Substitutions in a minibinder against the E. coli DjlA N-terminal domain-containing protein

The target was the co-chaperone DjlA N-terminal domain-containing protein from Escherichia coli.

Target sequence: MRNQPALSAFTSEINAISATIIGQLDTNFKTGRRAALREIEDVKHDTREAEDVLDVAVAIAEADGEIEPEERKVLEEIAGVLGLRLENYL

Starting minibinder: NKKKEKIKSLFKFIIKLLKKKVKKKIKKKNDEEEEEEKIEKLEELEEKIEEIVEKNGERGIISLIPAFLLLIARYPDIFKKAKKKFIEFLSQ

Backbone model:
Amino acid sequence: MRNQPALSAFTSEINAISATIIGQLDTNFKTGRRAALREIEDVKHDTREAEDVLDVAVAIAEADGEIEPEERKVLEEIAGVLGLRLENYL
Amino acid sequence: NKKKEKIKSLFKFIIKLLKKKVKKKIKKKNDEEEEEEKIEKLEELEEKIEEIVEKNGERGIISLIPAFLLLIARYPDIFKKAKKKFIEFLSQ
Repeated sequence: MRNQPALSAFTSEINAISATIIGQLDTNFKTGRRAALREIEDVKHDTREAEDVLDVAVAIAEADGEIEPEERKVLEEIAGVLGLRLENYL
Repeated sequence: NKKKEKIKSLFKFIIKLLKKKVKKKIKKKNDEEEEEEKIEKLEELEEKIEEIVEKNGERGIISLIPAFLLLIARYPDIFKKAKKKFIEFLSQ
């Protein structure tokens, strides 16, 4: 039973999303990336929360130095699905 | 809230791994000032995540997970350990 309802469906959703994204990223990065971006897009309509997600993403990418071109591409994809302009958060 | 505390704990674990990576990378450069700057930024991120987890709705918190996973996937050692920790979290 993959998506069995529980008393706290939202908490169960966190667990299911984590397992799915981890499994896909580990198996096929392109598929995992697409799935991750789809989940990120769900917060698009809440501008404050979308900005928080992008701020965190930028901080992770900067963690050990300059943002590499490949990381920049991922950040552009995240900003794009959120309807934000990455340059405003760098 | 017990679930929020576990989520914070999970993100703190991942940030701890990032701090360890920064320390290892910069120790080879022997630049203690750069190390302090990078570690301080990671500590600021940790505080921001706690704030986000407390203030945002569950949808906003959920979106942090795929963002985190997507960005740490480039760090194979960190991703492997994070995967292990997420699996432990899911089994509780």

All structures and effects on binding described here were computed, and none has been tested at the bench.

1. G57→T + F79→Y. Binder loop residue G57 hydrogen-bonded to target E49 through its backbone, and F79 in helix 4 rested against target I22 and L25. The variant was expected to be a much stronger binder than the starting design and became the parent. T57 kept the backbone bond and added side-chain contact and a hydrogen bond with E49, while Y79 left I22, stayed on L25 and hydrogen-bonded to target D26. Binder R59 also gained a salt bridge to target D42. Better pairing with these acidic residues probably helped, though neither substitution was tested alone.

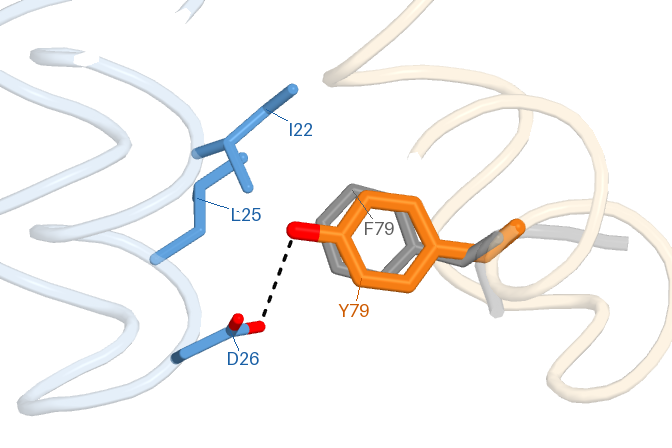
F79→Y beside target I22, L25 and D26, with the old side chain in gray, the new one in orange and target residues in blue. Only one of the repeated predictions is pictured each time, with dashes for its possible hydrogen bonds; the text goes by what most predictions agree on, which may be fewer bonds.

2. I52→M + R59→L. I52 in helix 2 lay against target D52, and R59 in helix 3 formed salt bridges with target E13, E39 and D42. By the model, this pair was far less likely to bind than the parent. M52 still met D52, but L59 kept only a contact with target V43. Leucine cannot pair with carboxylates, so losing the positive charge was the likeliest cause.

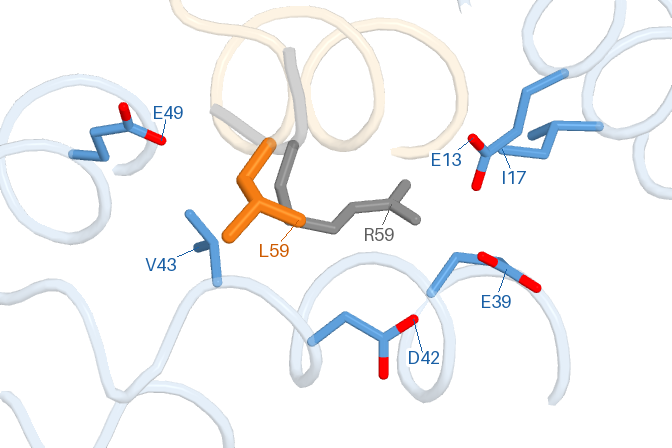
R59→L among target E13, E39, D42 and V43.

3. K3→R + K48→R. K3 in helix 1 touched target F10, while K48 in helix 2 formed salt bridges with target D52 and D55. Predicted binding was essentially unchanged, and the parent stayed. R3 additionally reached target L7, and R48 preserved the salt bridges, suggesting that either basic side chain suited this acidic patch.

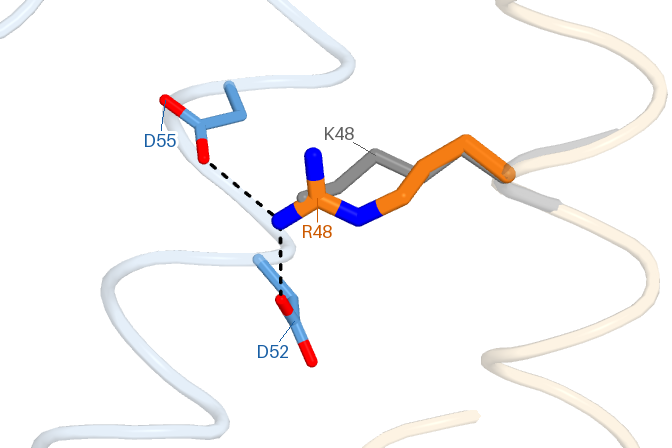
K48→R next to target D52 and D55.

4. G60→S + L90→S. The backbone of G60 in helix 3 hydrogen-bonded to target E49. L90 in helix 4 contacted target I14 and N15, with a backbone bond to the latter. The model left this variant about as likely to bind as the parent, and it was not kept. S60 touched target V43 and hydrogen-bonded to E49, while S90 gave up I14 but added a hydrogen bond to N15. Both sites appeared to tolerate a small polar residue.

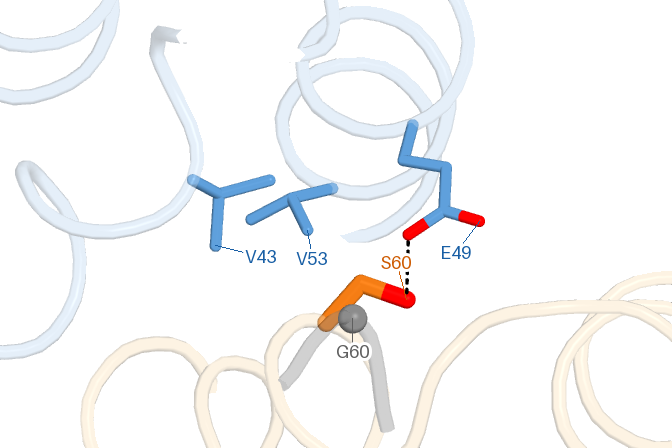
G60→S with target V43, E49 and V53.

5. L45→V + R74→Y. L45 in helix 2 covered target V56 and A59, and loop residue R74 formed salt bridges with target D64 and E71. A much weaker binder was expected from this pair. The shorter V45 no longer reached V56, and Y74 lay against target F29, E70, E71 and V74 without any salt bridge. The new aromatic contacts apparently could not make up for the lost charge pairing and hydrophobic reach.

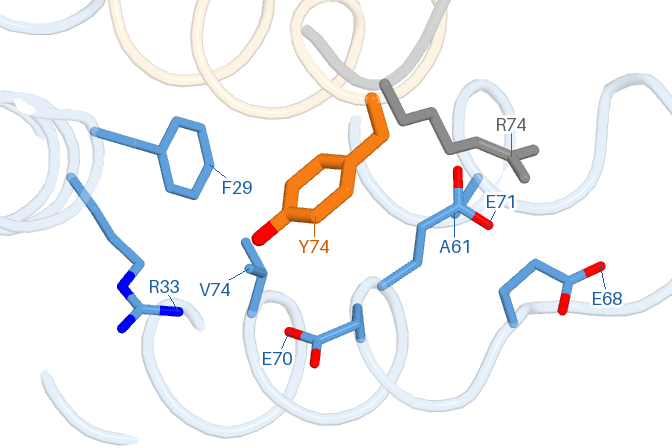
R74→Y near target F29, E70, E71 and V74.

6. L45→P + A67→I. The parent's L45 sat on target V56 and A59, while A67 in helix 3 only grazed target I40 and V53. Binding became far less likely, by the model. I67 made fuller contact with I40 and V53 and reached target A57, but P45 exchanged V56 for target I60, and binder K48 lost its salt bridge to target D52. Proline lacks the backbone NH that a helix relies on, so strain in helix 2 may have outweighed any benefit from I67.

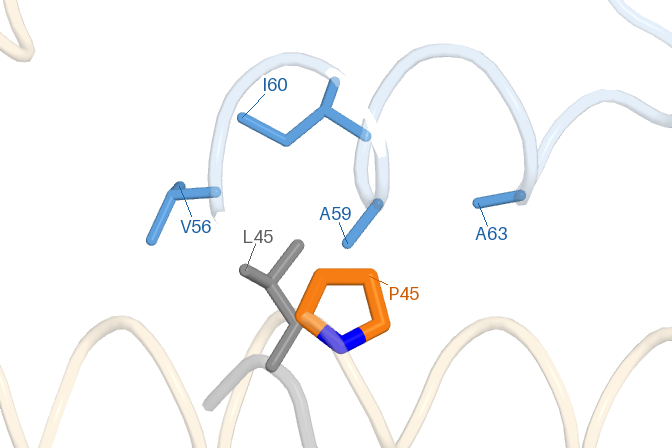
L45→P facing target V56, A59, I60 and A63.

7. K3→A + L45→I. These substitutions replaced the lysine touching target F10 and the leucine over target V56 and A59. The variant was expected to bind about as well as the parent, which was retained. A3 only skimmed the target, whereas I45 held on to V56 and A59. Unlike valine and proline, isoleucine preserved the V56 contact, which may explain why it was tolerated.

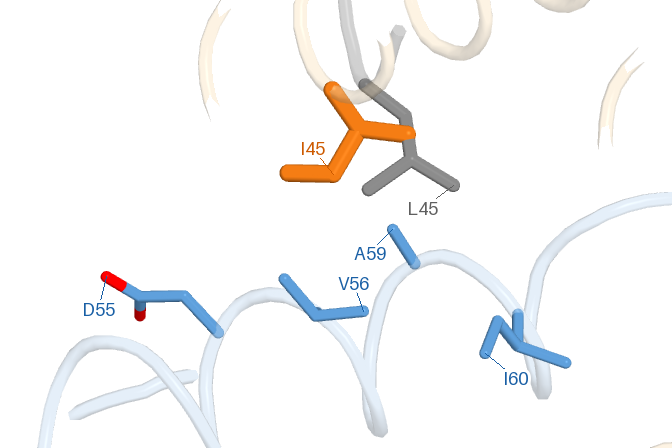
L45→I facing target D55, V56, A59 and I60.

8. F68→Y + R74→H. F68 in helix 3 rested on target V56 and I60, and R74 paired with target D64 and E71. This variant was expected to be a weaker binder. Y68 kept the same partners, but H74 touched only target E70, and binder Y75 lost its hydrogen bond to D64. Histidine is shorter than arginine and mostly neutral, so the result again pointed to the salt bridges, although a cost from the new Y68 hydroxyl could not be excluded.

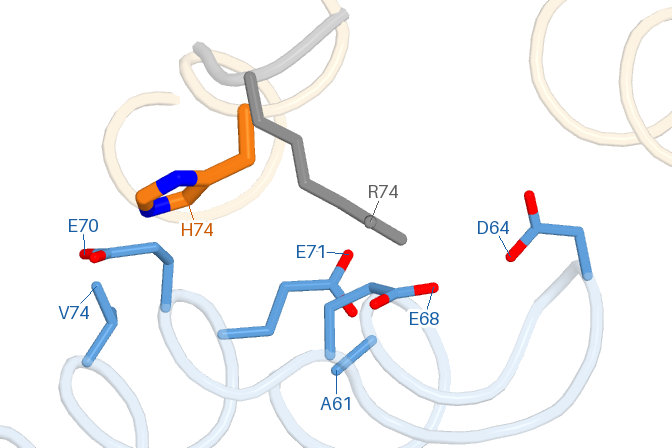
R74→H near target D64, E70 and E71.

9. I61→L + L64→V. Both residues were in helix 3, I61 against target F10 and L64 against target V53 and V56. By the model, the variant was much less likely to bind. L61 still met F10, but V64 scarcely reached the target valines, and binder I49 also lost contact with V56. Shortening the side chain at 64 probably left this hydrophobic patch poorly filled.

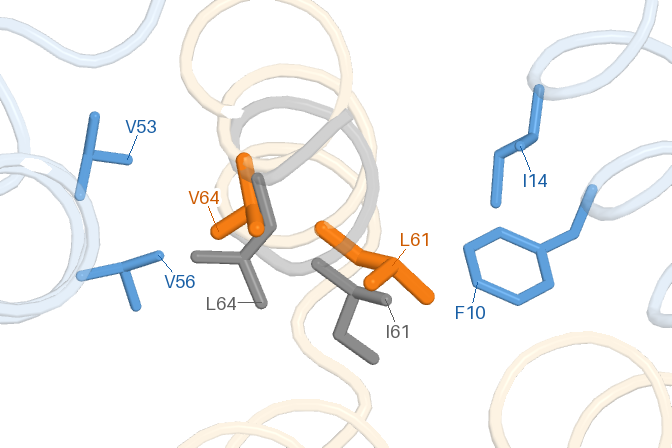
L64→V and I61→L with target F10, I14, V53 and V56.

10. L18→H + I61→V. L18 in helix 1 lightly brushed target I60 and A63, and I61 contacted target F10. The expectation was a far weaker binder. H18 settled against A63, V61 had no lasting target contact, and the salt bridge from binder K48 to target D52 disappeared. Either the withdrawal from F10 or a polar ring in a nonpolar spot could have been responsible.

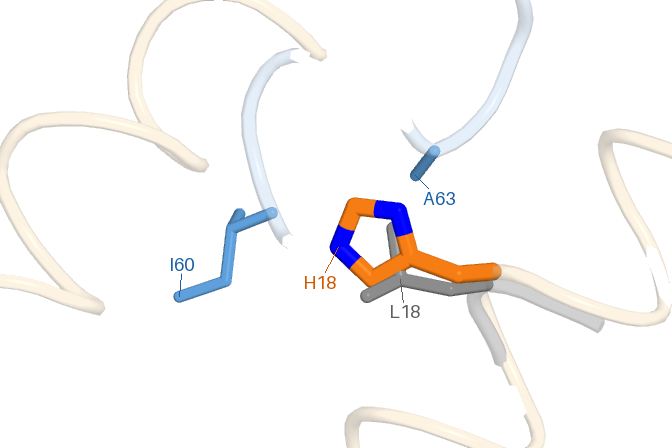
L18→H beside target I60 and A63.

11. K3→Q + K21→E. In helix 1, K3 touched target F10 and K21 made only glancing contact with target D64. The modeled likelihood of binding hardly moved, so the parent stayed. Q3 just reached target T11, and E21 had no consistent partner. These lysines seemed peripheral, since even a charge reversal at 21 was tolerated.

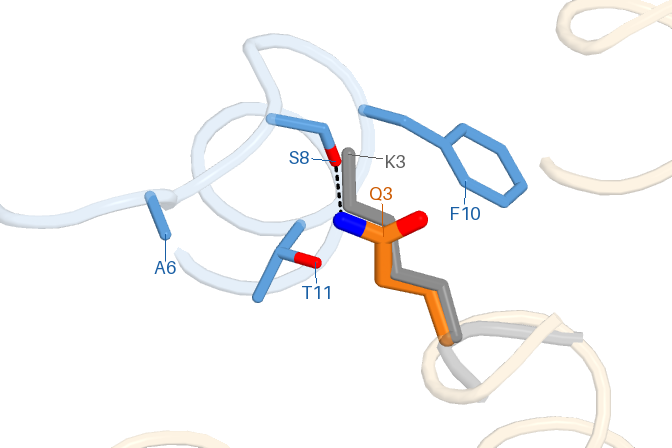
K3→Q near target A6, S8, F10 and T11.

12. K25→E + I52→A. K25 in helix 1 held target D64 through a salt bridge and a hydrogen bond to its backbone, while I52 lay against target D52. This combination was far less likely to bind, according to the model. E25 let go of D64, A52 hardly reached D52, and binder K48 lost its salt bridges to target D52 and D55. Unlike K21, K25 had been firmly engaged, which plausibly made its reversal costly, though the losses along helix 2 may also have mattered.

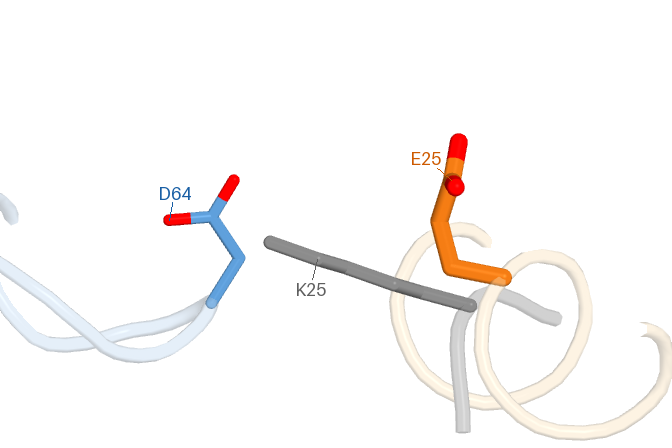
K25→E opposite target D64.

13. L70→F + K83→A. L70 in helix 3 sat among target R33, A36, L37, V74 and I78. K83 in helix 4 touched target I22 and formed a salt bridge with target D26. The variant was expected to be a much weaker binder. F70 kept the leucine's partners and added target F29, while A83 retained only I22. The missing salt bridge was the most visible cost, but the bulkier ring may also have fitted less comfortably.

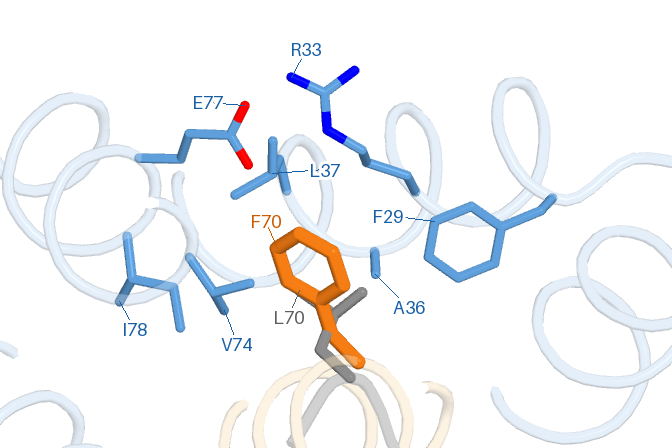
L70→F among target F29, R33, A36, L37, V74 and I78.

14. A73→V + L90→I. A73 in helix 3 touched target F29, and L90 contacted target I14 and N15. By the model, binding was much less likely, and the binder shifted on the target. V73 met target E70 and E71 as well as F29, while I90 lost I14 and the backbone bond to N15. Since position 90 had tolerated serine, extra bulk at 73 was a reasonable suspect, although isoleucine's branching near the backbone could have contributed.

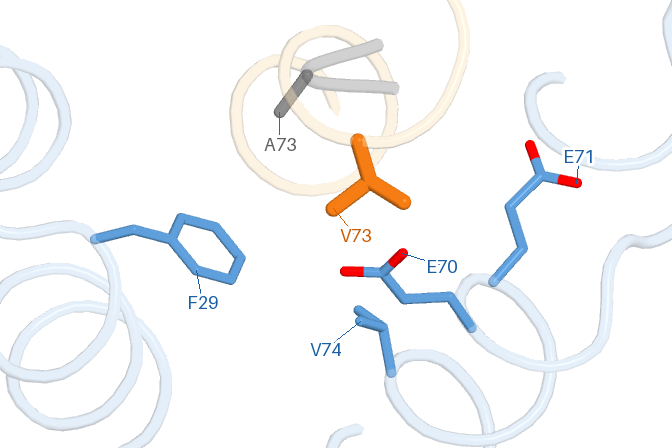
A73→V near target F29, E70, E71 and V74, with the old binder overlaid on the new pose.

15. L69→V + I87→M. L69 in helix 3 nestled against target I21 and I22, whereas I87 in helix 4 had no persistent target contact. A weaker binder than the parent was expected. V69 made only marginal contact with target I21 and L25, and M87 remained unengaged. As at positions 45 and 64, valine seemed too short to do leucine's job.

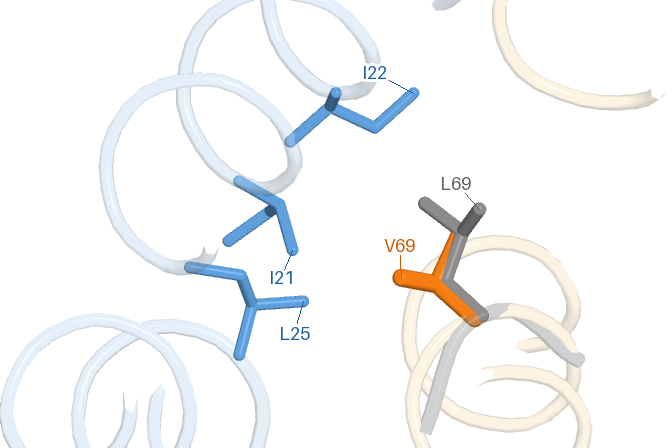
L69→V beside target I21, I22 and L25.

16. I72→K + Y79→E. I72 in helix 3 grazed target I60, and Y79 touched target L25 while hydrogen-bonding to target D26. The model made this variant far less likely to bind. K72 found no stable partner, E79 put a negative charge close to D26, and binder F68 lost target V56. Repulsion and the loss of the ring against L25 offered a likely explanation, and lysine at 72 may also have disturbed the binder's own packing.

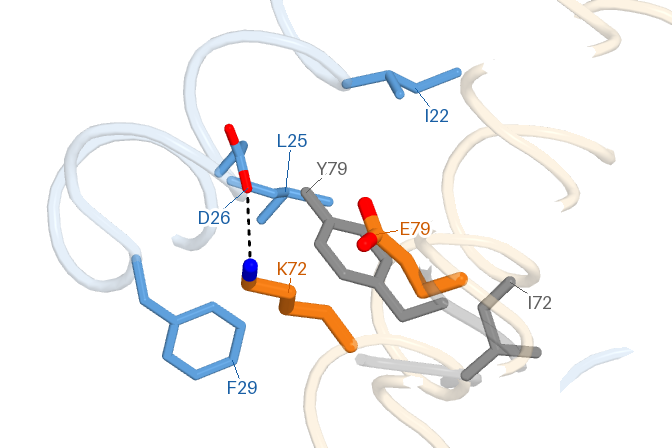
I72→K and Y79→E with target I22, L25, D26 and F29, the old binder overlaid on the new pose.

17. P66→L + Y79→F. P66 sat within helix 3 against target I21, A36, E39 and I40, while Y79 contacted target L25 and D26. This variant was expected to be a stronger binder and became the new parent. L66 kept A36, E39 and I40 but not I21. F79, a return to the starting residue, gave up the D26 hydrogen bond and lay against target L25 and F29. Leucine may have steadied the helix while preserving nonpolar contact, though its effect was not isolated. The tyrosine hydroxyl from the first variant was evidently dispensable here.

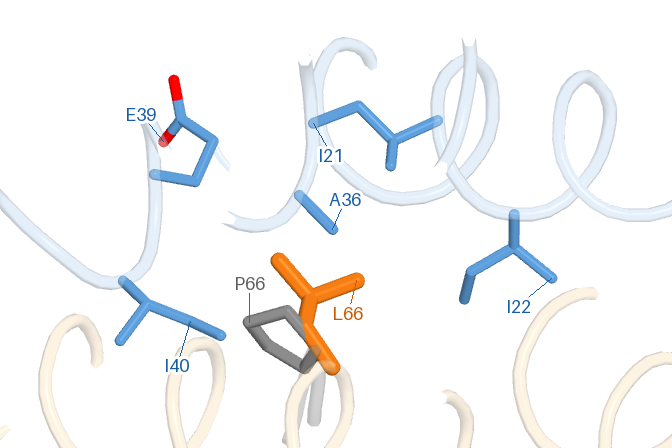
P66→L among target I21, I22, A36, E39 and I40.

18. N56→A + L71→I. Loop residue N56 touched target E49 and hydrogen-bonded to target D52. L71 in helix 3 was surrounded by target A57, I60, A61, E71, V74 and L75. By the model, the variant was about as likely to bind as the new parent, and it was not carried forward. A56 lost the hydrogen bond, and I71 occupied much the same pocket, trading target E71 for I78. The pocket seemed to accept either isomer, and the N56 bond did not appear essential.

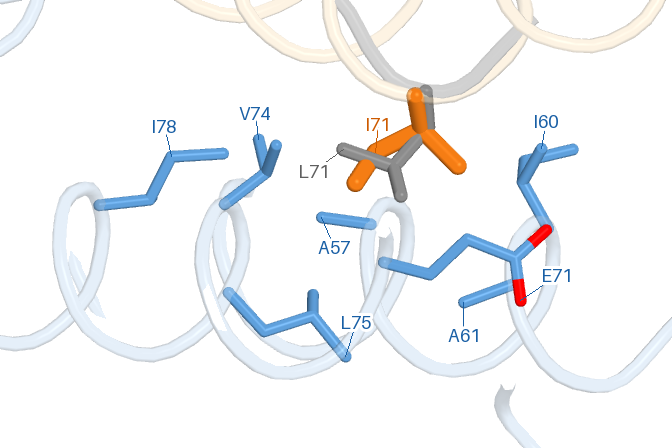
L71→I among target A57, I60, A61, V74, L75 and I78.

19. S63→A + F86→H. S63 in helix 3 hydrogen-bonded to the backbone of target E39 and touched target I40 and V43, while F86 in helix 4 only brushed target I22. The pair was expected to give a much weaker binder. A63 kept the nonpolar contacts without the hydrogen bond, and H86 met target N15, S18, A19 and I22. Losing the hydroxyl or partly burying histidine could have been costly. The first variant had improved while losing that same bond, however, so the contacts did not settle the cause.

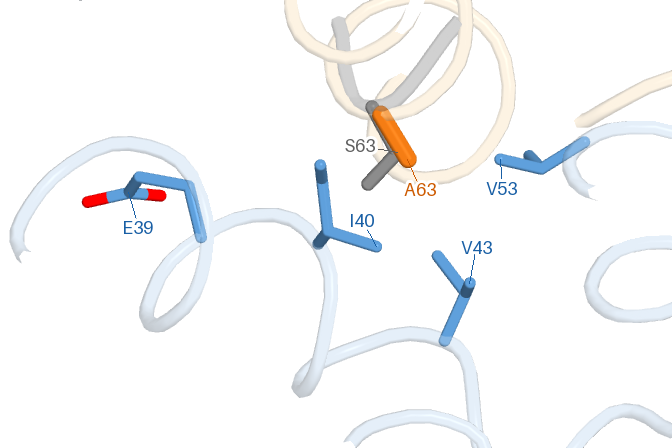
S63→A beside target E39, I40, V43 and V53.

The best design overall was variant 17: NKKKEKIKSLFKFIIKLLKKKVKKKIKKKNDEEEEEEKIEKLEELEEKIEEIVEKNTERGIISLILAFLLLIARYPDIFKKAKKKFIEFLSQ

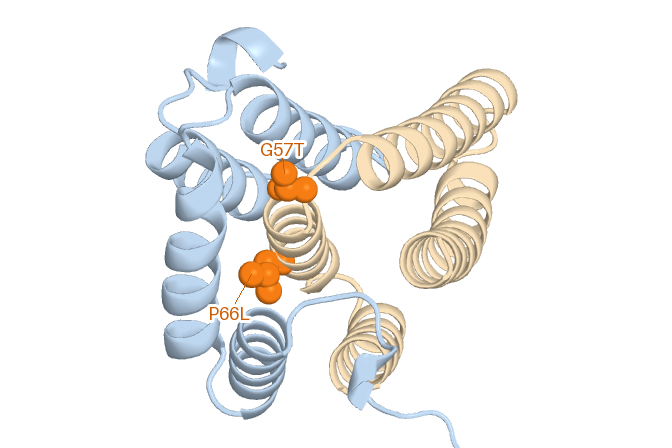
The final complex, with the target in pale blue, the binder in pale orange and side chains that differ from the start as orange spheres.

With position 79 back at phenylalanine, this design differed from the start only by G57→T + P66→L, and it was expected to be a much stronger binder. Every variant carried paired substitutions, so preferences at single positions remain inferences.

The predictions favored a hydrophobic center on binder helix 3, with I61 against target F10, leucines at 64, 66, 69 and 70, and leucine or isoleucine at 71. Alongside it they favored leucine or isoleucine at 45, a small residue at 73 and an aromatic ring at 79. Around that center, the target's acidic residues were best met by positive charges on the binder: K25 for target D64, lysine or arginine at 48 for D55, R59 for E39 and D42, R74 for D64 and E71, and K83 for D26. The best model also had hydrogen bonds from binder T57 to target E49 and from binder S63 to the target's E39 backbone, while binder positions 3, 21, 56 and 60 tolerated the changes tried.

The predictions argued against removing or reversing the engaged positive charges, placing an acid beside target D26, shortening interface leucines to valine, or putting proline into helix 2. Extra contacts from a new side chain were not enough on their own to make predicted binding stronger.